Student: The target is the ribonuclease P protein component from a Flavobacteriaceae bacterium.

Its sequence is: MPSPLKNKKKIELLFRLGEKKSSEAFECRCLSSSENEGEIRFVVVAPKKNFPRAVDRNKIKRRMREIVRKHSDALGDSNFNWFLFIYLRKEILSSKEMEAELKRVVSSL

The starting minibinder is: DILEEFLRKVDIAAKNLKKTGDYEKFYTQIEQLKKNLIKELRKQGMSPDEISRYTQKFNNYVIKVLD

In silico complex, binder last:
Amino acid sequence: MPSPLKNKKKIELLFRLGEKKSSEAFECRCLSSSENEGEIRFVVVAPKKNFPRAVDRNKIKRRMREIVRKHSDALGDSNFNWFLFIYLRKEILSSKEMEAELKRVVSSL
Amino acid sequence: DILEEFLRKVDIAAKNLKKTGDYEKFYTQIEQLKKNLIKELRKQGMSPDEISRYTQKFNNYVIKVLD
Repeated sequence: MPSPLKNKKKIELLFRLGEKKSSEAFECRCLSSSENEGEIRFVVVAPKKNFPRAVDRNKIKRRMREIVRKHSDALGDSNFNWFLFIYLRKEILSSKEMEAELKRVVSSL
Repeated sequence: DILEEFLRKVDIAAKNLKKTGDYEKFYTQIEQLKKNLIKELRKQGMSPDEISRYTQKFNNYVIKVLD
């Protein structure tokens, strides 16, 4: 089961060194780590620049977490186990559209 | 070997980080080291798959030294 990546130093490393994959709505930065026997870790980002209100960012992040957990098998089939997902759109997509776009990024891994 | 040379430079950056606490400088140094490693591997004619394997080892080492 994927669990959150919370260590700020490791999140920054993911931003700086992560391999980049994108769709229209999402950017993914991904790394392979042997830490904790390759356990899947993830972090989701709704940029404050695009969504100044915390309620909007929290709504986007909650939906992203739900989608990531739902598709954990596809993440496990990739060559990576650390994932950073960044929401790129300036409007809040429907849950169905958001899921379709996130699946496209995951499939490209 | 070439990877070992770059990992030694990561160790130097990590020692400087312990001394100064300057994480921004550390991350900047690591980014540059990774770019230079990739450049050198390409000069040696390595395939994309071989380069990927080397950079994964590099990434894992950097993660380890940050613990």

Tutor: Every structure and binding outcome here is computed, not measured.

Student: How does the binder replacement K34Q change affinity for the target?

Tutor: It probably raises it, according to the prediction. In the binder's second helix, K34 hydrogen-bonds to the backbone of target L17. The shorter, neutral glutamine keeps that bond and also rests against L17, which may suit a leucine neighbour better than a charged lysine does. Elsewhere, binder N60 trades a bond to the target's S32 backbone for one to S34, and binder L66 meets target K9. This mutant becomes the template, the best design so far, on which new replacements are made.

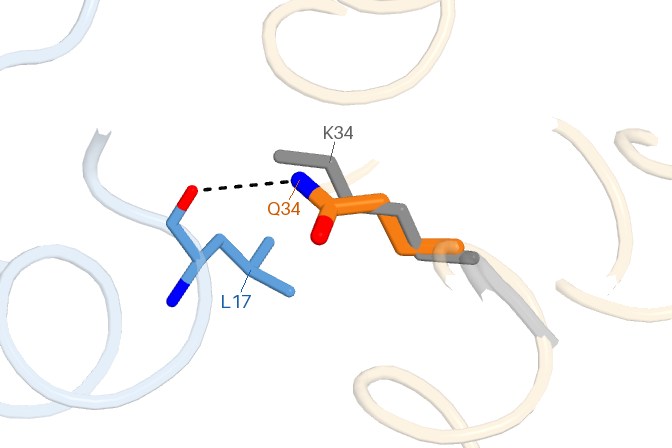
K34Q beside target L17, with the old side chain gray, the new one orange and the target blue. The close-ups each come from a single predicted structure, whose polar contacts are dashed; the description keeps to bonds found in a majority of the models.

Student: Hypothetically, would E24N/L66D make binding worse or better?

Tutor: Worse, in the prediction. Binder E24 forms a salt bridge with target R16, whereas asparagine offers only a hydrogen bond. In the third helix, binder L66 lies against target K9 and L13, and aspartate loses L13. Giving up either the charge pair or the nonpolar contact could be responsible. The template stays as it is.

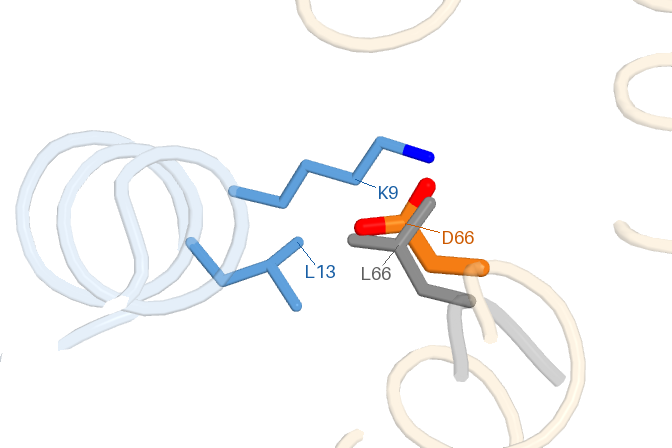
L66D with target K9 and L13.

Student: How does N60R compare with the template?

Tutor: It is predicted to roughly match it. N60, in the binder's third helix, hydrogen-bonds to the backbone and side chain of S34 in a target loop. Arginine instead bonds to and leans on target S32, while binder Q56 loses its contact there. One hold on the loop seems to substitute for another, and the template keeps N60.

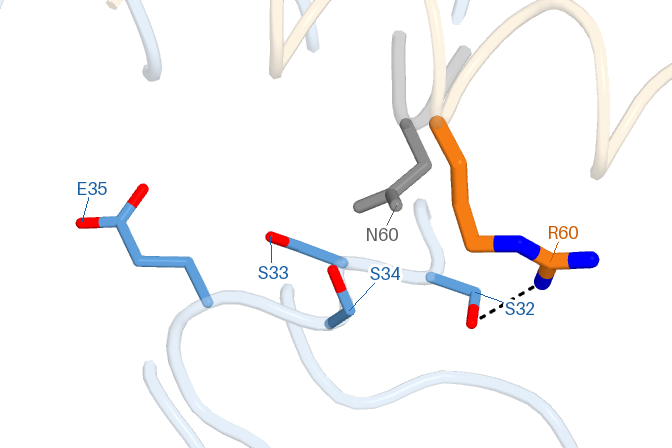
N60R alongside target S32, S33, S34 and E35.

Student: Would E24W/T28Y/N59M outcompete the template for the target?

Tutor: No, it is expected to lose badly. In the template, binder E24 pairs with target R16, binder T28 grazes that arginine, and binder N59 sits against target L17 and L31. All the new side chains are larger, and an acid is gone. Crowding or lost charge pairing may matter, but the mutant has no reliable modelled complex in which to check.

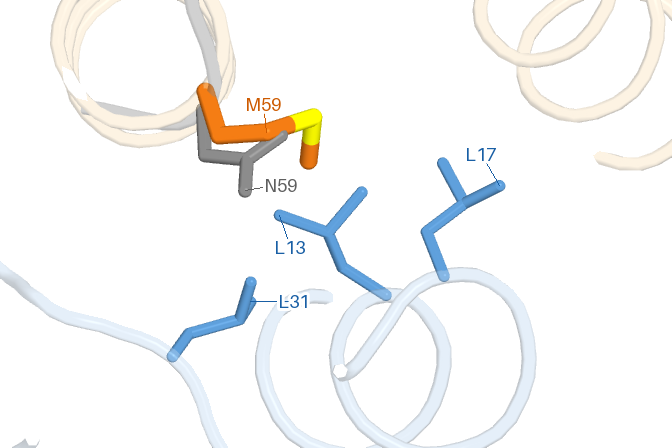
N59M near target L13, L17 and L31.

Student: What's the likely effect of Q34M/I63V?

Tutor: Likely a large loss in predicted binding. Methionine cannot reproduce the hydrogen bond from binder Q34 to the target's L17 backbone, and valine has less reach than binder I63, which touches target S33 and W82. Both explanations are inferences from chemistry, because this mutant cannot be placed on the target with confidence.

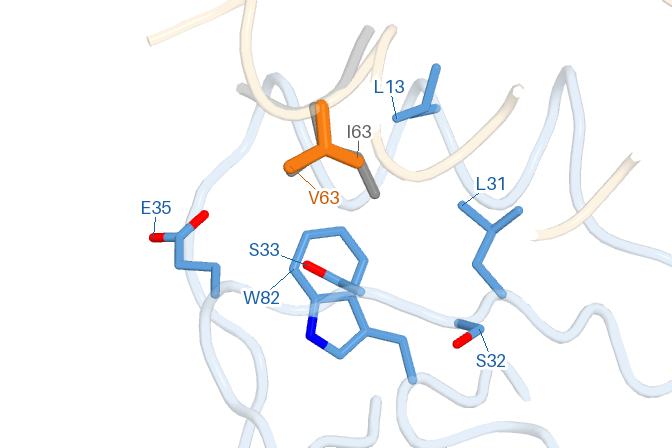
I63V with target L13, L31, S33 and W82.

Student: How does T28D/Q56T change affinity?

Tutor: The prediction is that it probably raises it. Where binder T28 only brushes target R16, aspartate makes a salt bridge, joining binder E24 and E31 around that positive charge. Binder T56 largely gives up the glutamine's contact with target S32, while binder N60 regains its bond to the S32 backbone. The added charge pair is an appealing explanation, though neither replacement is tested alone. Both enter the template.

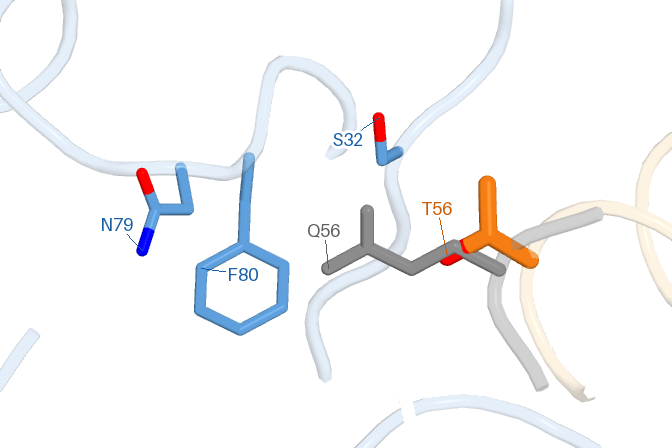
Q56T near target S32, N79 and F80.

Student: Would E31D/I63L make this binder worse or better?

Tutor: Much worse, as modelled. Binder E31 both lies along target R16 and forms a salt bridge with it. The shorter aspartate keeps only the bridge, and binder Y27 also loses its packing against R16. At binder position 63, leucine still touches target W82 but exchanges E35 for L13. Even replacements that preserve charge or oiliness can alter the fit, though these shifts do not clearly explain so large a drop.

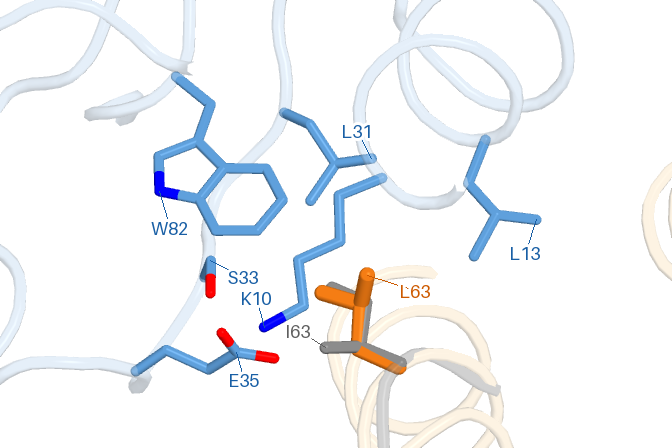
I63L among target L13, L31, E35 and W82.

Student: How does Y27F/N36Q/K43A measure up against the template?

Tutor: It probably matches it in predicted binding. Binder Y27 lies across E12, L13 and R16 on a target helix. Phenylalanine keeps those contacts, adding target K9 and a backbone hydrogen bond with R16, which suggests that the ring matters more than the hydroxyl. Binder positions 36 and 43 have no lasting contact with the target before or after. None of these replacements is kept.

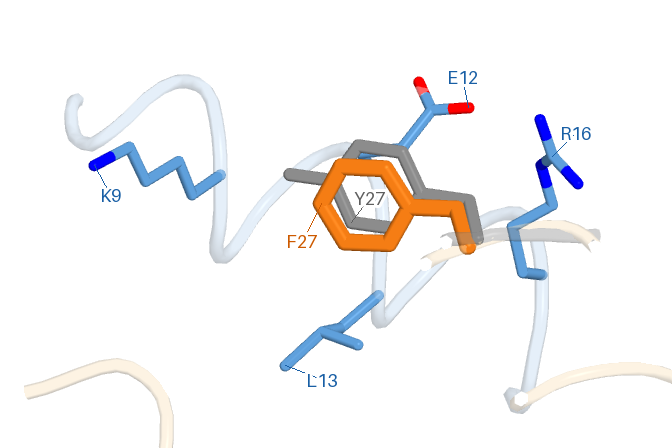
Y27F with target K9, E12, L13 and R16.

Student: Would Y27W/Q34W/N59W outcompete the template?

Tutor: No, the prediction has it losing by a wide margin. Tryptophan replaces the binder's ring on the target helix, its hydrogen bond donor to the target's L17 backbone, and its small amide beside target L17 and L31. So much bulk may keep the surfaces apart, but no trustworthy bound arrangement emerges to show it.

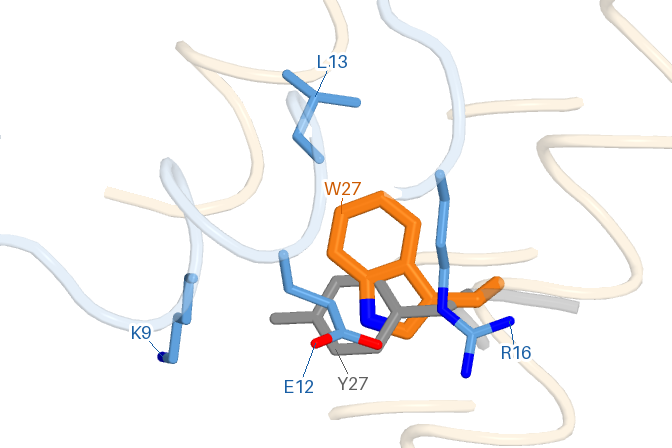
Y27W beside target K9, E12, L13 and R16.

Student: What's the likely effect of Y23Q/Q34L/D67Y?

Tutor: A large loss in binding is expected. Binder Y23 touches and hydrogen-bonds to target K9, and the binder's terminal D67 forms a salt bridge with target K10. The mutant removes that ring and that acidic side chain, along with the amide of binder Q34. Its position on the target is uncertain, so the new contacts are unknown and the blame cannot be divided.

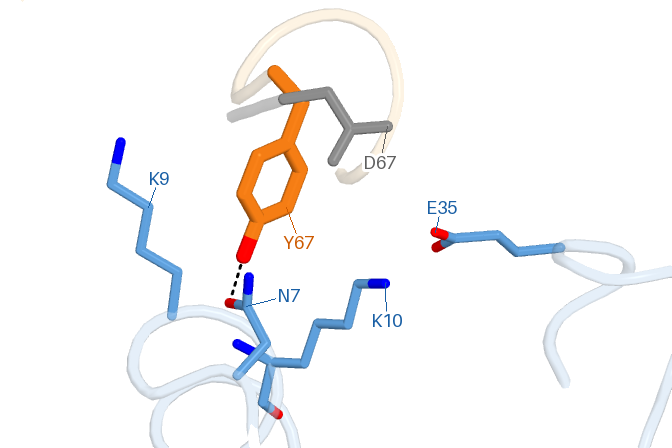
D67Y near target N7, K9, K10 and E35.

Student: What does Y27W/I30V do to affinity?

Tutor: It probably lowers it, going by the prediction. Tryptophan at binder position 27 retains target E12, L13 and R16, but valine at position 30 scarcely reaches target L17, against which isoleucine packs. In the binder's third helix, V62 gains target L17, and I63 gains target L13 as L66 loses it. Thinner packing at position 30 could be the cost, as could accommodating the larger ring.

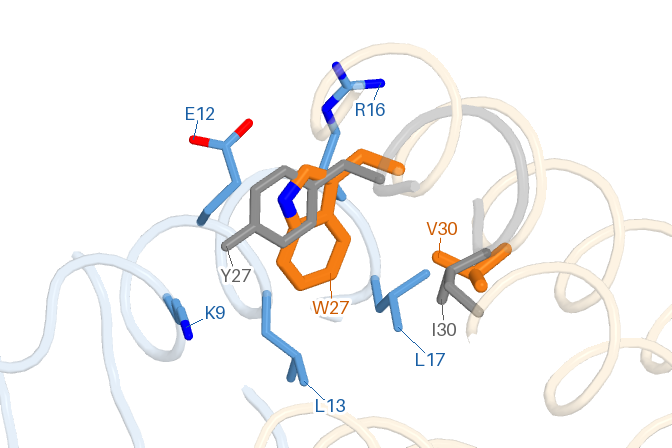
Y27W/I30V with target E12, L13, R16 and L17.

Student: Hypothetically, is binding worse or better with I63M/D67Y?

Tutor: Far worse, as computed. Binder I63 touches target E35 and W82 in this template, while methionine spreads over L13, L31, S33 and W82. Tyrosine at binder position 67 rests on target K9 and K10 but cannot make the aspartate's salt bridge to K10. That lost pairing may matter, or methionine may fit poorly. Touching more of the target does not guarantee a better design.

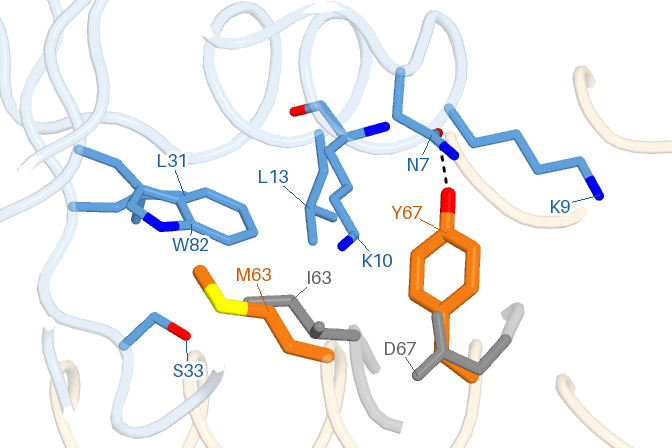
I63M/D67Y among target K9, K10, L13, L31, S33 and W82.

Student: How does I30L/N59Y/N60S compare with the template?

Tutor: It is predicted to underperform it severely. Binder L30 still meets target L17, and binder Y59 still meets target L17 and L31. Serine at binder position 60 keeps the hydrogen bonds to target S34 but drops the asparagine's S32 backbone bond and S33 contact. Binder L66 also leaves target L13. A looser hold on the loop may contribute, alongside the altered shapes at 30 and 59.

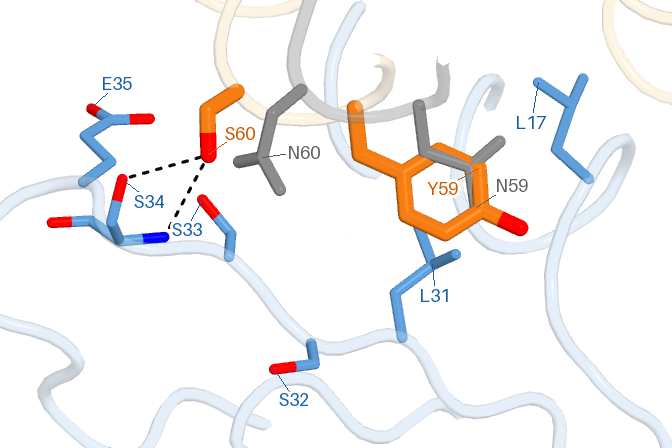
N59Y/N60S beside target L17, L31, S32, S33 and S34.

Student: Would E24L/N59H beat the template to the target?

Tutor: No, on the prediction it would plausibly lose. Leucine removes binder E24's unfavourable closeness to target E12, but also its salt bridge, and hardly touches target R16. Histidine at binder position 59 keeps target L17 and L31, while binder N60 loses its bond to the target's S32 backbone. The acid may be worth its repulsive neighbour, although the histidine could also be at fault.

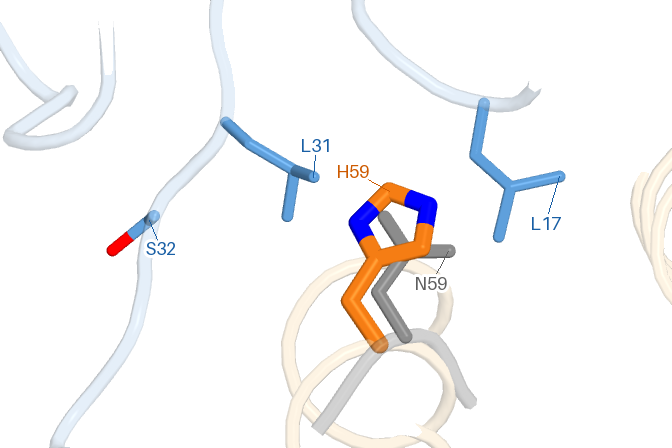
N59H with target L17, L31 and S32.

Student: What effect is Y27K likely to have?

Tutor: Likely a steep loss in modelled binding. Lysine gains a salt bridge with target E12, but loses the ring's contact with target L13 and brings positive charge close to target R16. As the sole replacement, it suggests that this site needs a broad nonpolar face, and that a new charge pair cannot make up for lost packing and added repulsion.

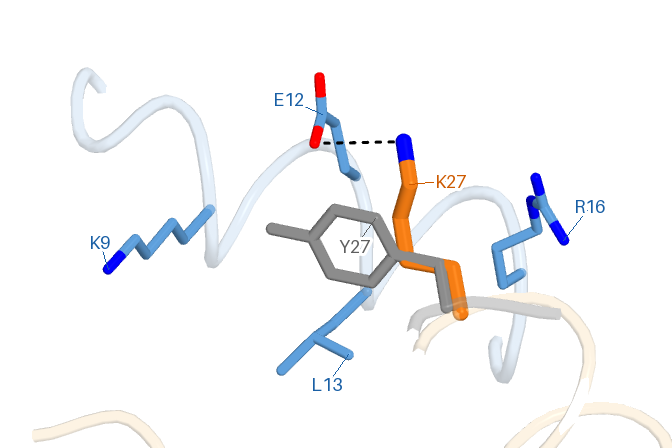
Y27K near target K9, E12, L13 and R16.

Student: How does E24W/N59W change affinity?

Tutor: It is predicted to lower it sharply. Binder W24 lies on target E12 and R16, without the glutamate's salt bridge. Binder W59 reaches beyond target L17 and L31 to L13 and W82. The wider contact brings no net benefit, perhaps because the charge pair is missed or because the rings are too large to sit comfortably.

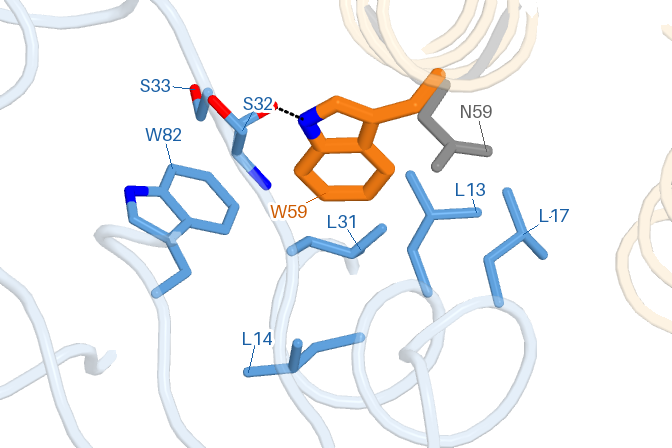
N59W among target L13, L17, L31 and W82.

Student: Would D49S make binding worse or better?

Tutor: Neither, as far as the prediction can tell. Position 49 is in the binder's third helix, and neither aspartate nor serine makes steady contact with the target, which fits the outcome. The template keeps D49.

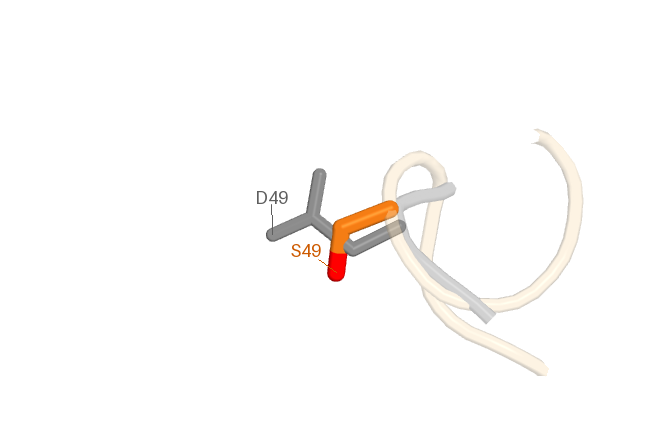
D49S, with no target residue near enough to be drawn.

Student: How does E24Q/Q34M/N60G fare against the template?

Tutor: It is expected to fall far short. Binder Q24 turns the salt bridge with target R16 into a hydrogen bond. Binder M34 touches target L17 without bonding to its backbone, and binder G60 loses the hydrogen bonds to target S32 and S34. Binder T56 picks up target S32 and S33, while binder N59 loses target L17. Several polar anchors weaken together, so no single one can be blamed.

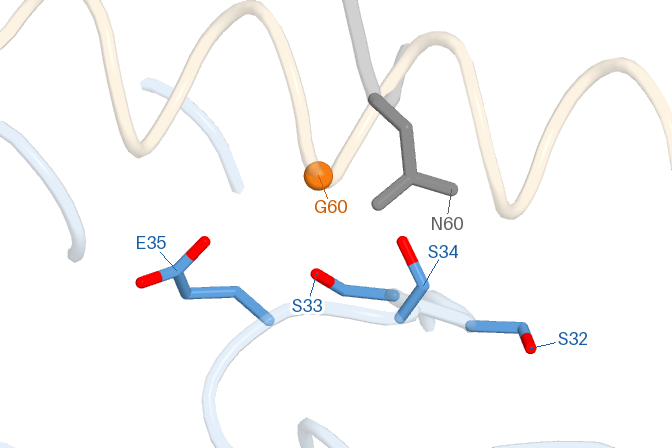
N60G alongside target S32, S33, S34 and E35.

Student: What's the likely effect of M46F/V62A/V65A?

Tutor: Likely a gain in predicted binding. Binder positions 46, in a loop, and 65, in the third helix, have no stable target contact before or after. Binder V62 packs against target L13, whereas alanine only skims L13 and L17. Meanwhile, binder I63 and L66 both gain contact with target K10. Smaller side chains may let the helix settle differently, but the contacts do not establish the cause or which replacement helps. All three join the template.

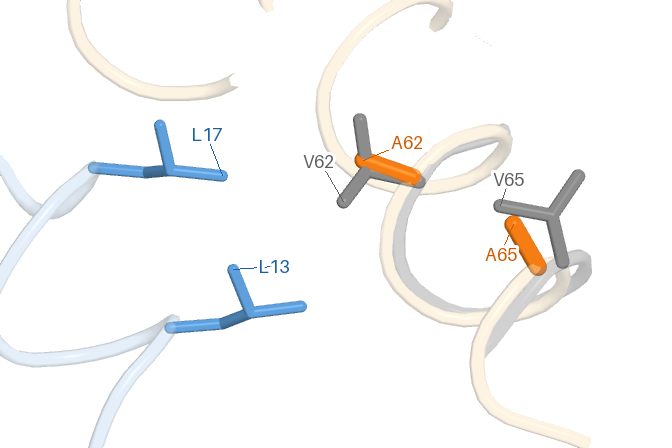
V62A/V65A with target L13 and L17.

Student: Which design is best overall?

Tutor: The one carrying T28D/K34Q/M46F/Q56T/V62A/V65A. It is predicted to bind far better than the starting design, and its interface is modelled with confidence.

Its sequence is: DILEEFLRKVDIAAKNLKKTGDYEKFYDQIEQLQKNLIKELRKQGFSPDEISRYTTKFNNYAIKALD

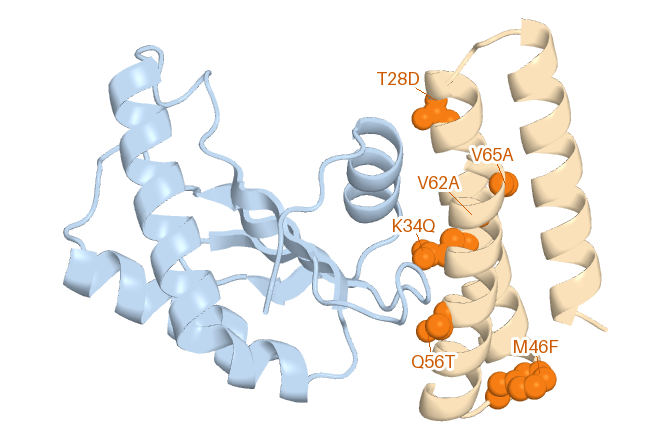
The final complex, with the target pale blue, the binder pale orange and side chains that differ from the start as orange spheres.

Student: What does this target want from a binder?

Tutor: On the binder's second helix, the predictions favour acids at 24, 28 and 31 around target R16, and tyrosine or phenylalanine at 27 over target L13. The best design also has Y23 against target K9, I30 against target L13 and L17, and Q34 bonding to the target's L17 backbone.

Along the binder's third helix and tail, they favour a compact N59 beside target L17 and L31, and a hydrogen-bonding side chain at 60 for the target's S32 to S34 loop, where arginine does about as well as asparagine. Binder I63 supplies nonpolar packing against target W82, binder L66 does so against target L13, and binder D67 pairs with target K10. Binder positions 62 and 65 can be small.

The predictions argue against lysine at binder position 27. They also disfavour mutants that remove the acid at 24 or 67, enlarge 59, make 34 nonpolar or replace I63, though these warnings are less certain because each comes from replacements made together.